# Designing a minibinder for small ribosomal subunit protein uS7 from Tremblaya princeps

Target sequence: MARKCGAVKLRSCCDPLFEAPEVGRLVNLVMVSGKKTVAARIVYTALAMLSPDRRRSYELLMQALHNIKPSAEIRTRRMGGASYRVPAEICSKRRMSLALRWLKSAAMRRRERYAHVRLYNEILDALSRRGGAVRQRDEVHRLAHANRAFSHSRRG

Starting binder: MDKAFKKNIDLFGEPEAQRIYGKQNPRLKRFVKRMRANPEKKVSQKEYDEFHRLMEDAVMKYYQ

Predicted structure:
């Protein structure tokens, strides 16, 4: 309920076609050089490939993002001129932002010919708890777990 | 090709999908009908590419 990550995630409103802020944010992340129409085409086509029903495709996207969302991350903290990598909890807004970023980044690394196919296949992989975005989340969790002792080792 | 492609062909053959996207792109409607008529057919790369082009066009016409 309370937001610690800053302003309300919703700008003017939801994405005009899906009426959802997550879709609008994904379009913005995919956008290159201000070409929002090209980015929208990529995102909307990938979502249509998930399901012809707009509501169902949104639900599938949200499930995929849920599978990507991290519960913890590593942050660099500076103490006495030294930098330390410590686990940090993540508010719900930032968790979604990371998931969207990782989805887009993982999709961009794929080799399929069409951008919408790359995004679509990454979403499918995330739904099956596979793919580059899920692996990114798993790596961050692994690092956060490995560094748990440092969060308590302020004396060292 | 892959299971996701065949699943999408089946989904786009459903009456709701035909109402939503078939009207926007008659070529997509015919393509889906052709693919569903031979469900065991191996899909060529050309057919895979054609489906994605037709679907993109239908989606953009429907959503603007």
């Amino acid at each position: 309920m309370a937001r610690k990550c800053g302003a309300v995630k919703l700008r003017s409103c939801c994405d005009p076609l899906f009426e959802a802020p997550e879709v609008g944010r994904l379009v913005n992340l995919v956008m290159v050089s201000g070409k929002k129409t090209v980015a929208a085409r990529i995102v909307y086509t990938a979502l249509a490939m998930l399901s012809p029903d707009r509501r169902r495709s949104y639900e599938l996207l949200m499930q995929a993002l849920h599978n990507i969302k991290p519960s913890a991350e590593i942050r660099t903290r500076r103490m006495g001129g030294a930098s330390y990598r410590v686990p940090a909890e993540i508010c719900s807004k930032r968790r979604m932002s990371l998931a969207l970023r990782w989805l887009k980044s993982a999709a961009m690394r794929r080799r399929e010919r069409y951008a919408h196919v790359r995004l679509y296949n990454e979403i499918l992989d995330a739904l099956s708890r596979r793919g580059g975005a899920v692996r990114q989340r798993d790596e961050v969790h692994r690092l956060a777990h490995a560094n748990r002792a440092f969060s308590h080792s302020r004396r060292g | 090709m892959d299971k996701a492609f065949k699943k999408n062909i089946d989904l786009f053959g459903e009456p709701e999908a035909q109402r939503i996207y078939g009207k926007q792109n008659p070529r997509l409607k015919r393509f889906v009908k052709r693919m569903r008529a031979n469900p065991e057919k191996k899909v060529s790369q050309k057919e895979y590419d054609e489906f994605h082009r037709l679907m993109e066009d239908a989606v953009m016409k429907y959503y603007q």

All structures and outcomes here are computed rather than measured, with each effect drawn from comparing predicted interfaces.

## Variant 1: lysine in place of Glu56

Is lysine at binder position 56 favourable for binding?

Prediction: No, it is unfavourable relative to the starting design, which is the current lead. Glu56, in the binder's helix 4, packs against target Arg41 and Thr45. The variant has no reliable pose, plausibly because a positive charge now faces the arginine.

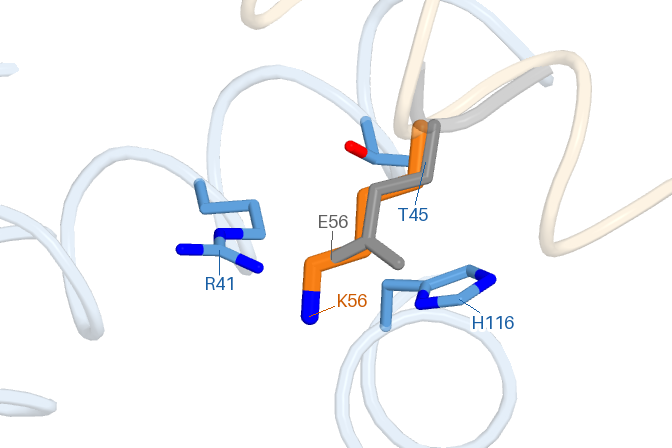
Lysine in place of Glu56, overlaid on the earlier pose near target Arg41, Thr45 and His116, with the old side chain gray, the new one orange and target residues blue. In every panel, a dashed line is a polar contact in that particular model; some don't hold up in repeat predictions, and the text doesn't count them.

## Variant 2: valine in place of Ala17

Would you expect valine here to loosen the binder's hold?

Prediction: Yes, it loosens. Ala17, in helix 2, rests against target Pro52 in a loop. With valine the binder cannot be placed confidently, suggesting little room for branching.

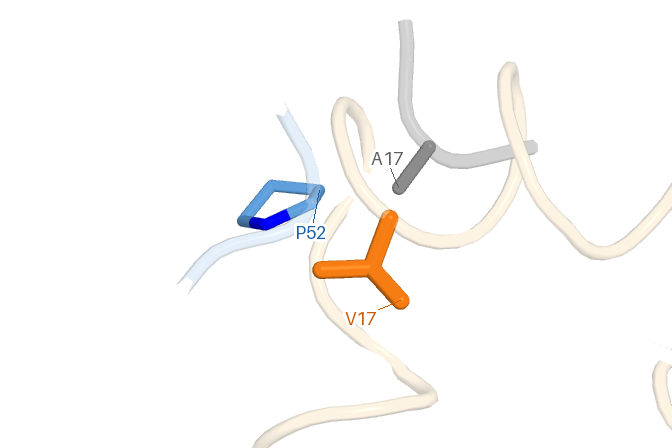
Valine in place of Ala17, beside target Pro52.

## Variant 3: tyrosine in place of Phe12, arginine in place of Tyr21

Is this pair bad news for binding?

Prediction: Yes, binding suffers. Phe12 touches target Ala48, while Tyr21 lies against target Pro52 and hydrogen-bonds to its backbone. Both swaps add polarity at a largely nonpolar patch, and either could account for the uncertain pose.

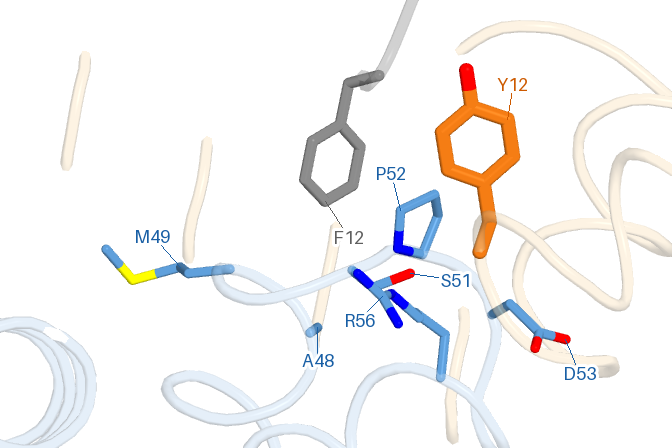
Tyrosine in place of Phe12, overlaid on the earlier pose near target Ala48, Met49 and Pro52.

## Variant 4: glutamine in place of Met55

How does glutamine here affect recognition of the target?

Prediction: Recognition suffers. Met55, in helix 4, sits against target Thr45 and Met49. No dependable pose emerges with glutamine, whose polar amide probably suits this greasy spot poorly.

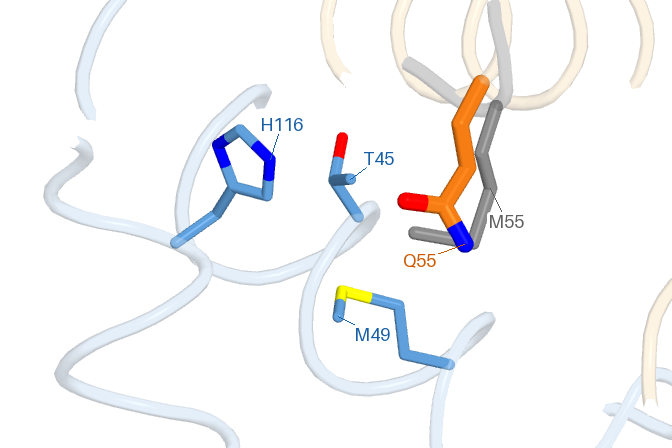
Glutamine in place of Met55, near target Thr45, Met49 and His116.

## Variant 5: asparagine in place of Ala4, lysine in place of Tyr63

Would this pair count as affinity-maturing?

Prediction: No, it erodes affinity, and the pose becomes uncertain. In the lead, Ala4 touches target Tyr120, and Tyr63 meets target Leu17, Phe18 and Arg54. Lysine may be unwelcome among hydrophobic and positive neighbours, but the swaps cannot be separated.

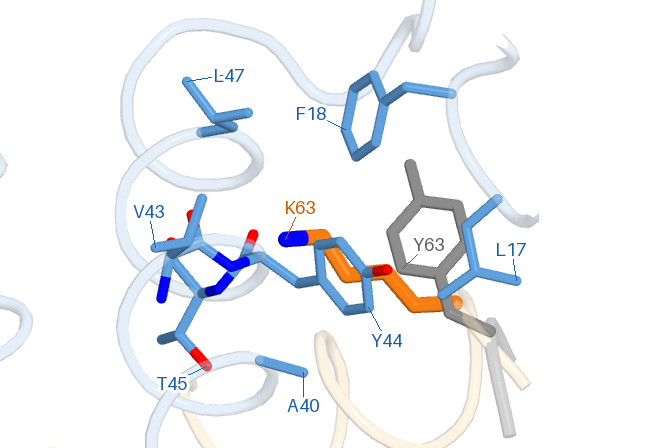
Lysine in place of Tyr63, overlaid on the earlier pose near target Leu17, Phe18 and Tyr44.

## Variant 6: leucine in place of Tyr63

Is leucine a favourable change here?

Prediction: No, it is unfavourable. Leucine is hydrophobic, yet gives no trustworthy pose. The flat ring may be what fits against target Leu17, Phe18 and Arg54.

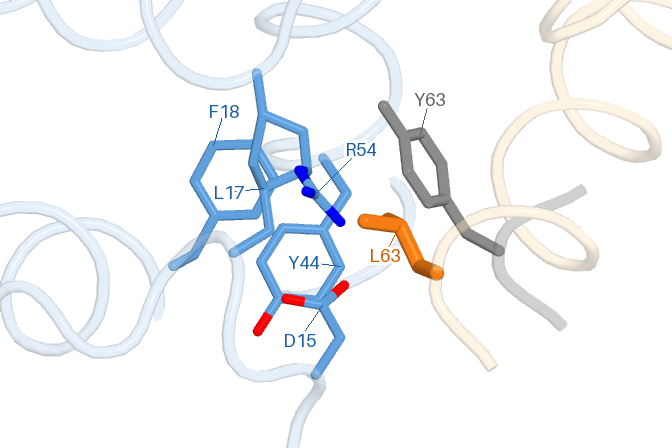
Leucine in place of Tyr63, near target Leu17, Phe18, Tyr44 and Arg54.

## Variant 7: arginine in place of Lys23

Would you expect arginine to weaken the binder's grip?

Prediction: No, it tightens it, and this variant becomes the current lead. Neither residue at this helix 2 position touches the target consistently. Binder Tyr21 gains contact with target Ala48, so any benefit seems indirect.

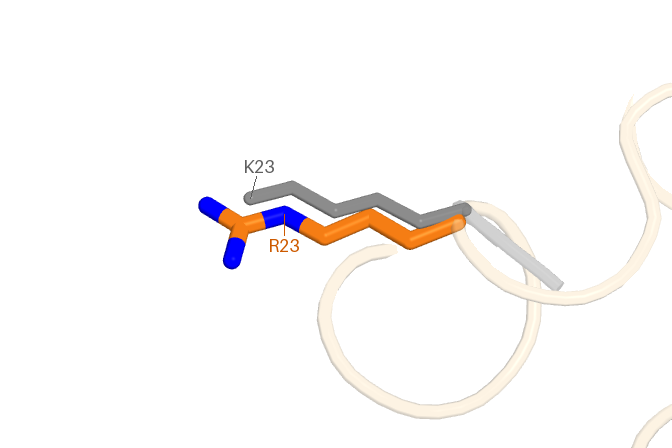
Arginine in place of Lys23, with no target residue close enough to draw.

## Variant 8: phenylalanine in place of Tyr63

Does removing this hydroxyl spell trouble for binding?

Prediction: No, it is about neutral, and the lead keeps tyrosine. The ring still meets target Leu17 and Tyr44, trading target Arg54 for Phe18. Given the leucine result, the ring appears to matter more than its hydroxyl.

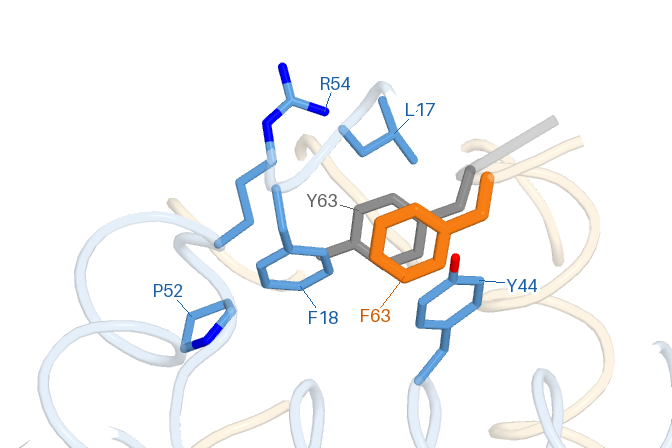
Phenylalanine in place of Tyr63, near target Leu17, Phe18, Tyr44 and Arg54.

## Variant 9: tyrosine in place of Lys7, tryptophan in place of Tyr48

What do these swaps do to recognition?

Prediction: Recognition suffers badly. Lys7 only grazes target Tyr120 and Leu124, while Tyr48 leans on target Tyr114. Added bulk at either site might explain why no clear pose remains.

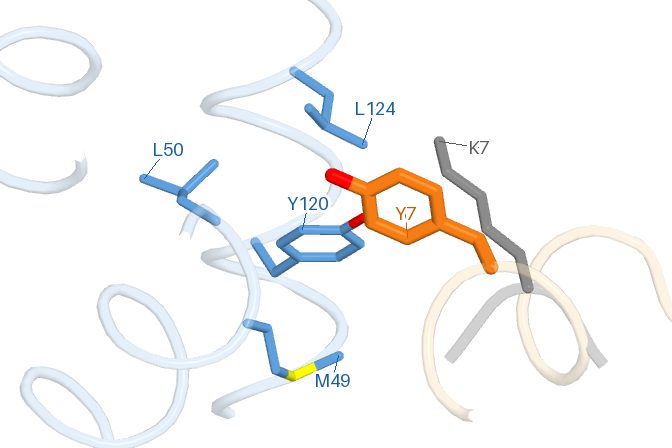
Tyrosine in place of Lys7, near target Met49, Tyr120 and Leu124.

## Variant 10: threonine in place of Ile20

Would threonine here mature affinity?

Prediction: No, affinity stays roughly flat, and isoleucine is retained. The smaller threonine loses the contact with target Pro52, and binder Glu56 loses a hydrogen bond to target His116. Binder Leu11 and Phe12 pick up target Pro52 and Ala48 respectively, perhaps compensating.

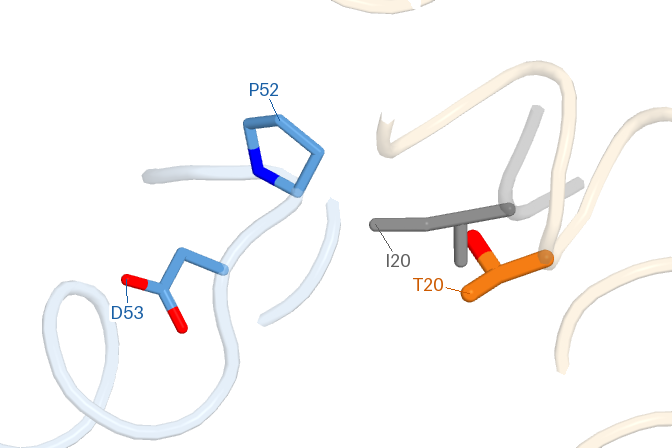
Threonine in place of Ile20, near target Pro52 and Asp53.

## Variant 11: isoleucine in place of Met55

Does isoleucine favour binding?

Prediction: Yes, strongly, and this variant becomes the current lead. Methionine contacts target Thr45 and Met49, whereas isoleucine just brushes Thr45. However, binder His52 gains target Met49 and Val117, and binder Leu11 gains target Pro52. A compact nonpolar side chain may let its neighbours settle closer.

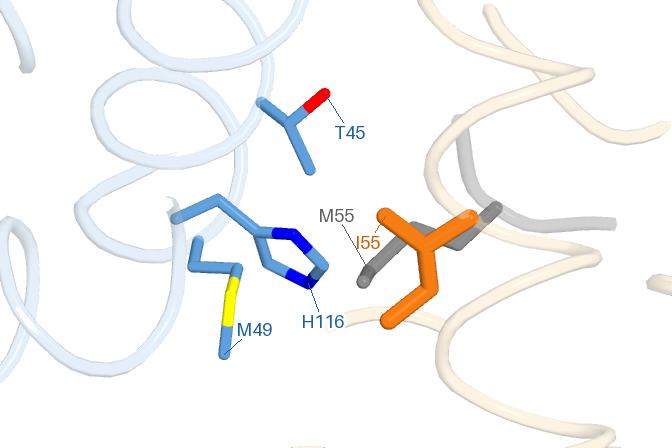
Isoleucine in place of Met55, near target Thr45, Met49 and His116.

## Variant 12: leucine in place of Met60

Would you expect leucine to loosen the hold?

Prediction: Yes, it loosens greatly. Both side chains pack against target Arg41 from helix 4, so the contacts leave this loss unexplained.

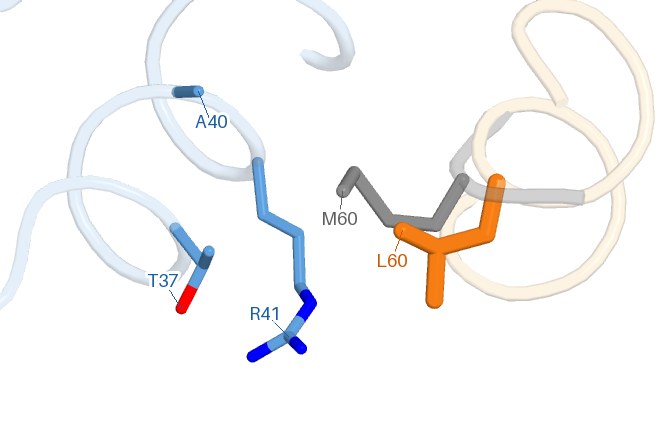
Leucine in place of Met60, near target Thr37, Ala40 and Arg41.

## Variant 13: phenylalanine in place of Leu11, asparagine in place of Phe12

Are these neighbouring swaps bad news?

Prediction: Yes, binding suffers severely, with no convincing pose. Both original helix 1 residues cover target Met49, and Leu11 also reaches target Pro52. Crowding at 11 or lost hydrophobic surface at 12 could be responsible.

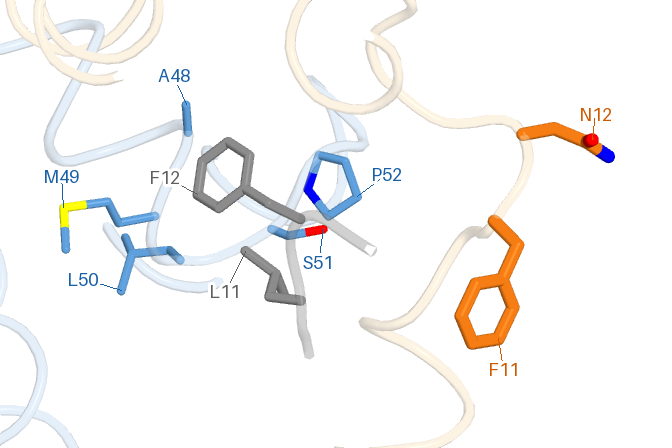
Phenylalanine in place of Leu11 and asparagine in place of Phe12, overlaid on the earlier pose near target Ala48, Met49 and Pro52.

## Variant 14: aspartate in place of Glu56

How does a shorter acid affect recognition?

Prediction: Recognition drops sharply, and the pose is unresolved. Glu56 contacts target Arg41 and Thr45 and hydrogen-bonds to target His116. Aspartate keeps the charge, so reach probably matters too.

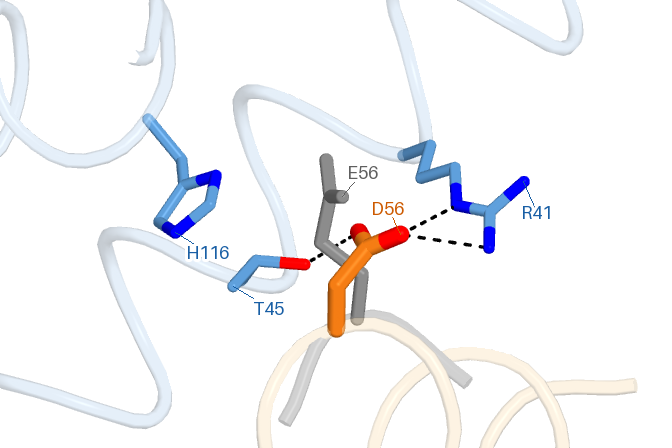
Aspartate in place of Glu56, near target Arg41, Thr45 and His116.

## Variant 15: tyrosine in place of Asn8, lysine in place of Pro26

Would these swaps be considered affinity-maturing?

Prediction: Yes, they mature affinity, and both enter the current lead. Asn8 hydrogen-bonds to target Tyr120. Tyr8 instead spreads across target Met49, Val117 and Tyr120 and hydrogen-bonds to target Asn121, using both ring and hydroxyl. Binder Gln45 and Asp49 also gain hydrogen bonds to target Tyr114. Position 26, in helix 3, has no lasting target contact either way, but its share of the gain is unknown.

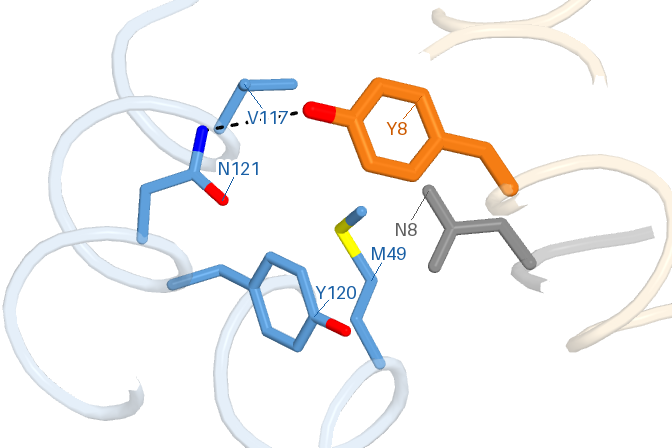
Tyrosine in place of Asn8, near target Met49, Val117, Tyr120 and Asn121.

## Variant 16: leucine in place of Glu16

Is leucine favourable at this helix 2 position?

Prediction: No, it is highly unfavourable. Glu16 touches target Pro52 and lies near the like-charged target Asp53. Leucine removes that repulsion and contacts target Ala48 and Pro52, but the pose shifts and binder Tyr8 loses target Met49 and Val117. The new packing may come at the expense of a better arrangement.

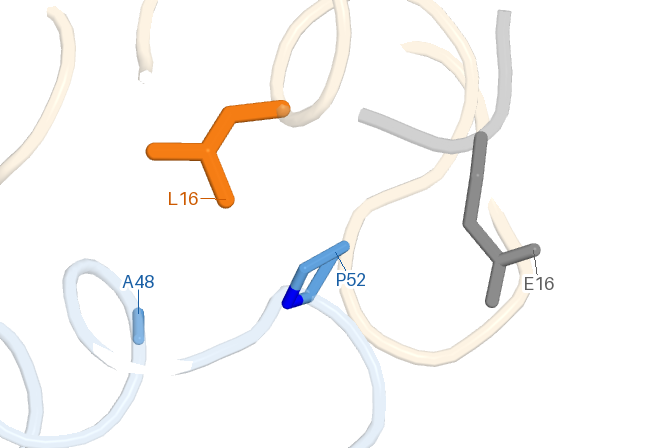
Leucine in place of Glu16 near target Ala48 and Pro52, with the old binder overlaid on the new pose.

## Variant 17: alanine in place of Gly13, phenylalanine in place of Tyr63

Would you expect this pair to slacken the grip?

Prediction: No, the hold is essentially unchanged, and neither swap is kept. Position 13 makes no regular target contact. Phe63 retains target Leu17 and Arg54 but loses target Tyr44, again suggesting that the hydroxyl is dispensable.

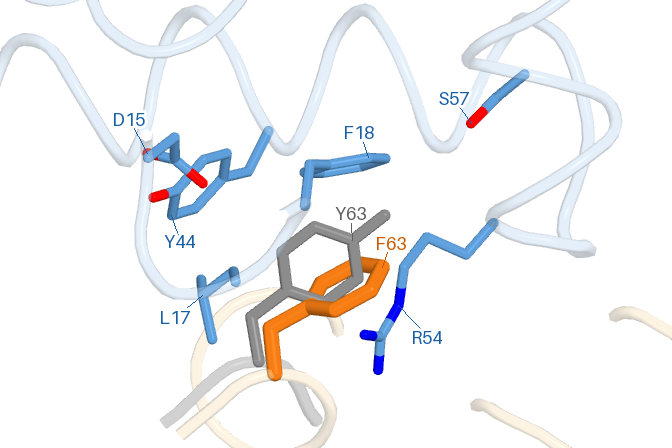
Phenylalanine in place of Tyr63, near target Leu17, Tyr44 and Arg54.

## Variant 18: tryptophan in place of Tyr48

Is this swap on its own bad news for binding?

Prediction: Yes, binding suffers. Tyr48 now only skims target Tyr114. Tryptophan packs against it, but binder Ile55 loses target Thr45, so the larger ring may disturb how helix 4 sits.

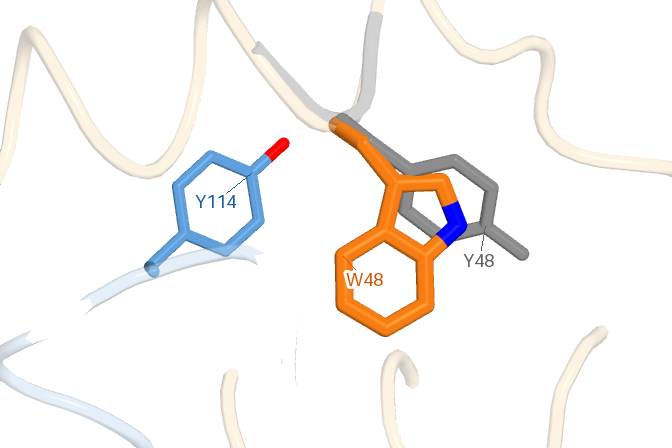
Tryptophan in place of Tyr48, beside target Tyr114.

## Variant 19: methionine in place of Ile55

What does restoring methionine do to recognition?

Prediction: Recognition suffers greatly. Methionine reaches target Met49 and His116 as well as the Thr45 that isoleucine touches, yet binder Tyr8 loses its hydrogen bond to target Asn121. Again, the longer side chain seems to hinder its neighbours.

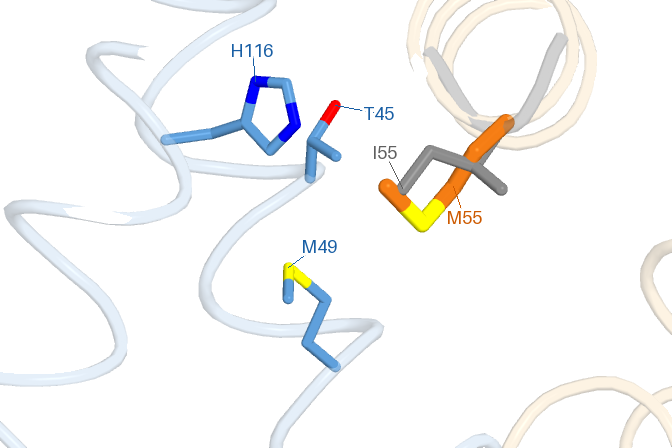
Methionine in place of Ile55, near target Thr45, Met49 and His116.

## The final design

Variant 15 is the best overall, carrying Tyr8, Arg23, Lys26 and Ile55. It is predicted to bind far better than the starting design, with a confidently modelled interface.

Final sequence: MDKAFKKYIDLFGEPEAQRIYGRQNKRLKRFVKRMRANPEKKVSQKEYDEFHRLIEDAVMKYYQ

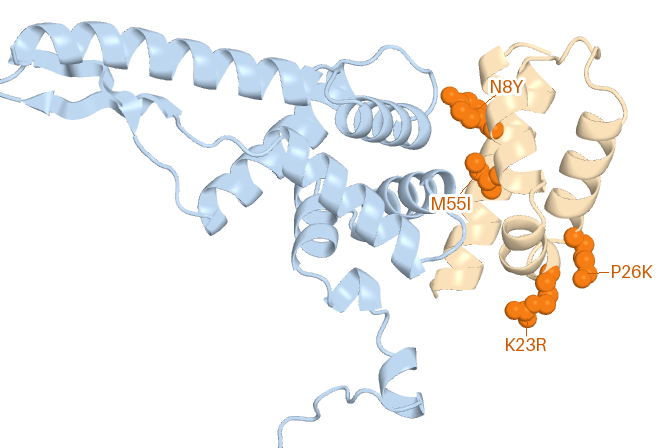
The final complex, with the target pale blue, the binder pale orange and side chains that differ from the start as orange spheres.

## What this target wants from a binder

The predictions favor nonpolar cover around target Met49 and Pro52. Binder Leu11 and Phe12 cover the methionine, as does Tyr8, which also hydrogen-bonds to target Asn121. Small Ala17 and aromatic Tyr21 flank the proline, while position 20 tolerates threonine.

Along binder helix 4, they favor compact isoleucine at 55, methionine at 60 and an aromatic ring at 63, either tyrosine or phenylalanine. Glutamate at 56 reaches both target Arg41 and His116. In the final model, binder Asp57 and Asp49 form salt bridges with target Arg41 and Arg113 respectively, and binder Gln45 and His52 add hydrogen bonds. Away from the interface, arginine is preferred to lysine at 23.

The swaps to avoid, on these predictions, are lysine or aspartate at 56, glutamine or methionine at 55, valine at 17, tryptophan at 48, and leucine at 16, 60 or 63. Extra contact at one position is no guarantee of better predicted binding, so check what happens to the rest of the interface.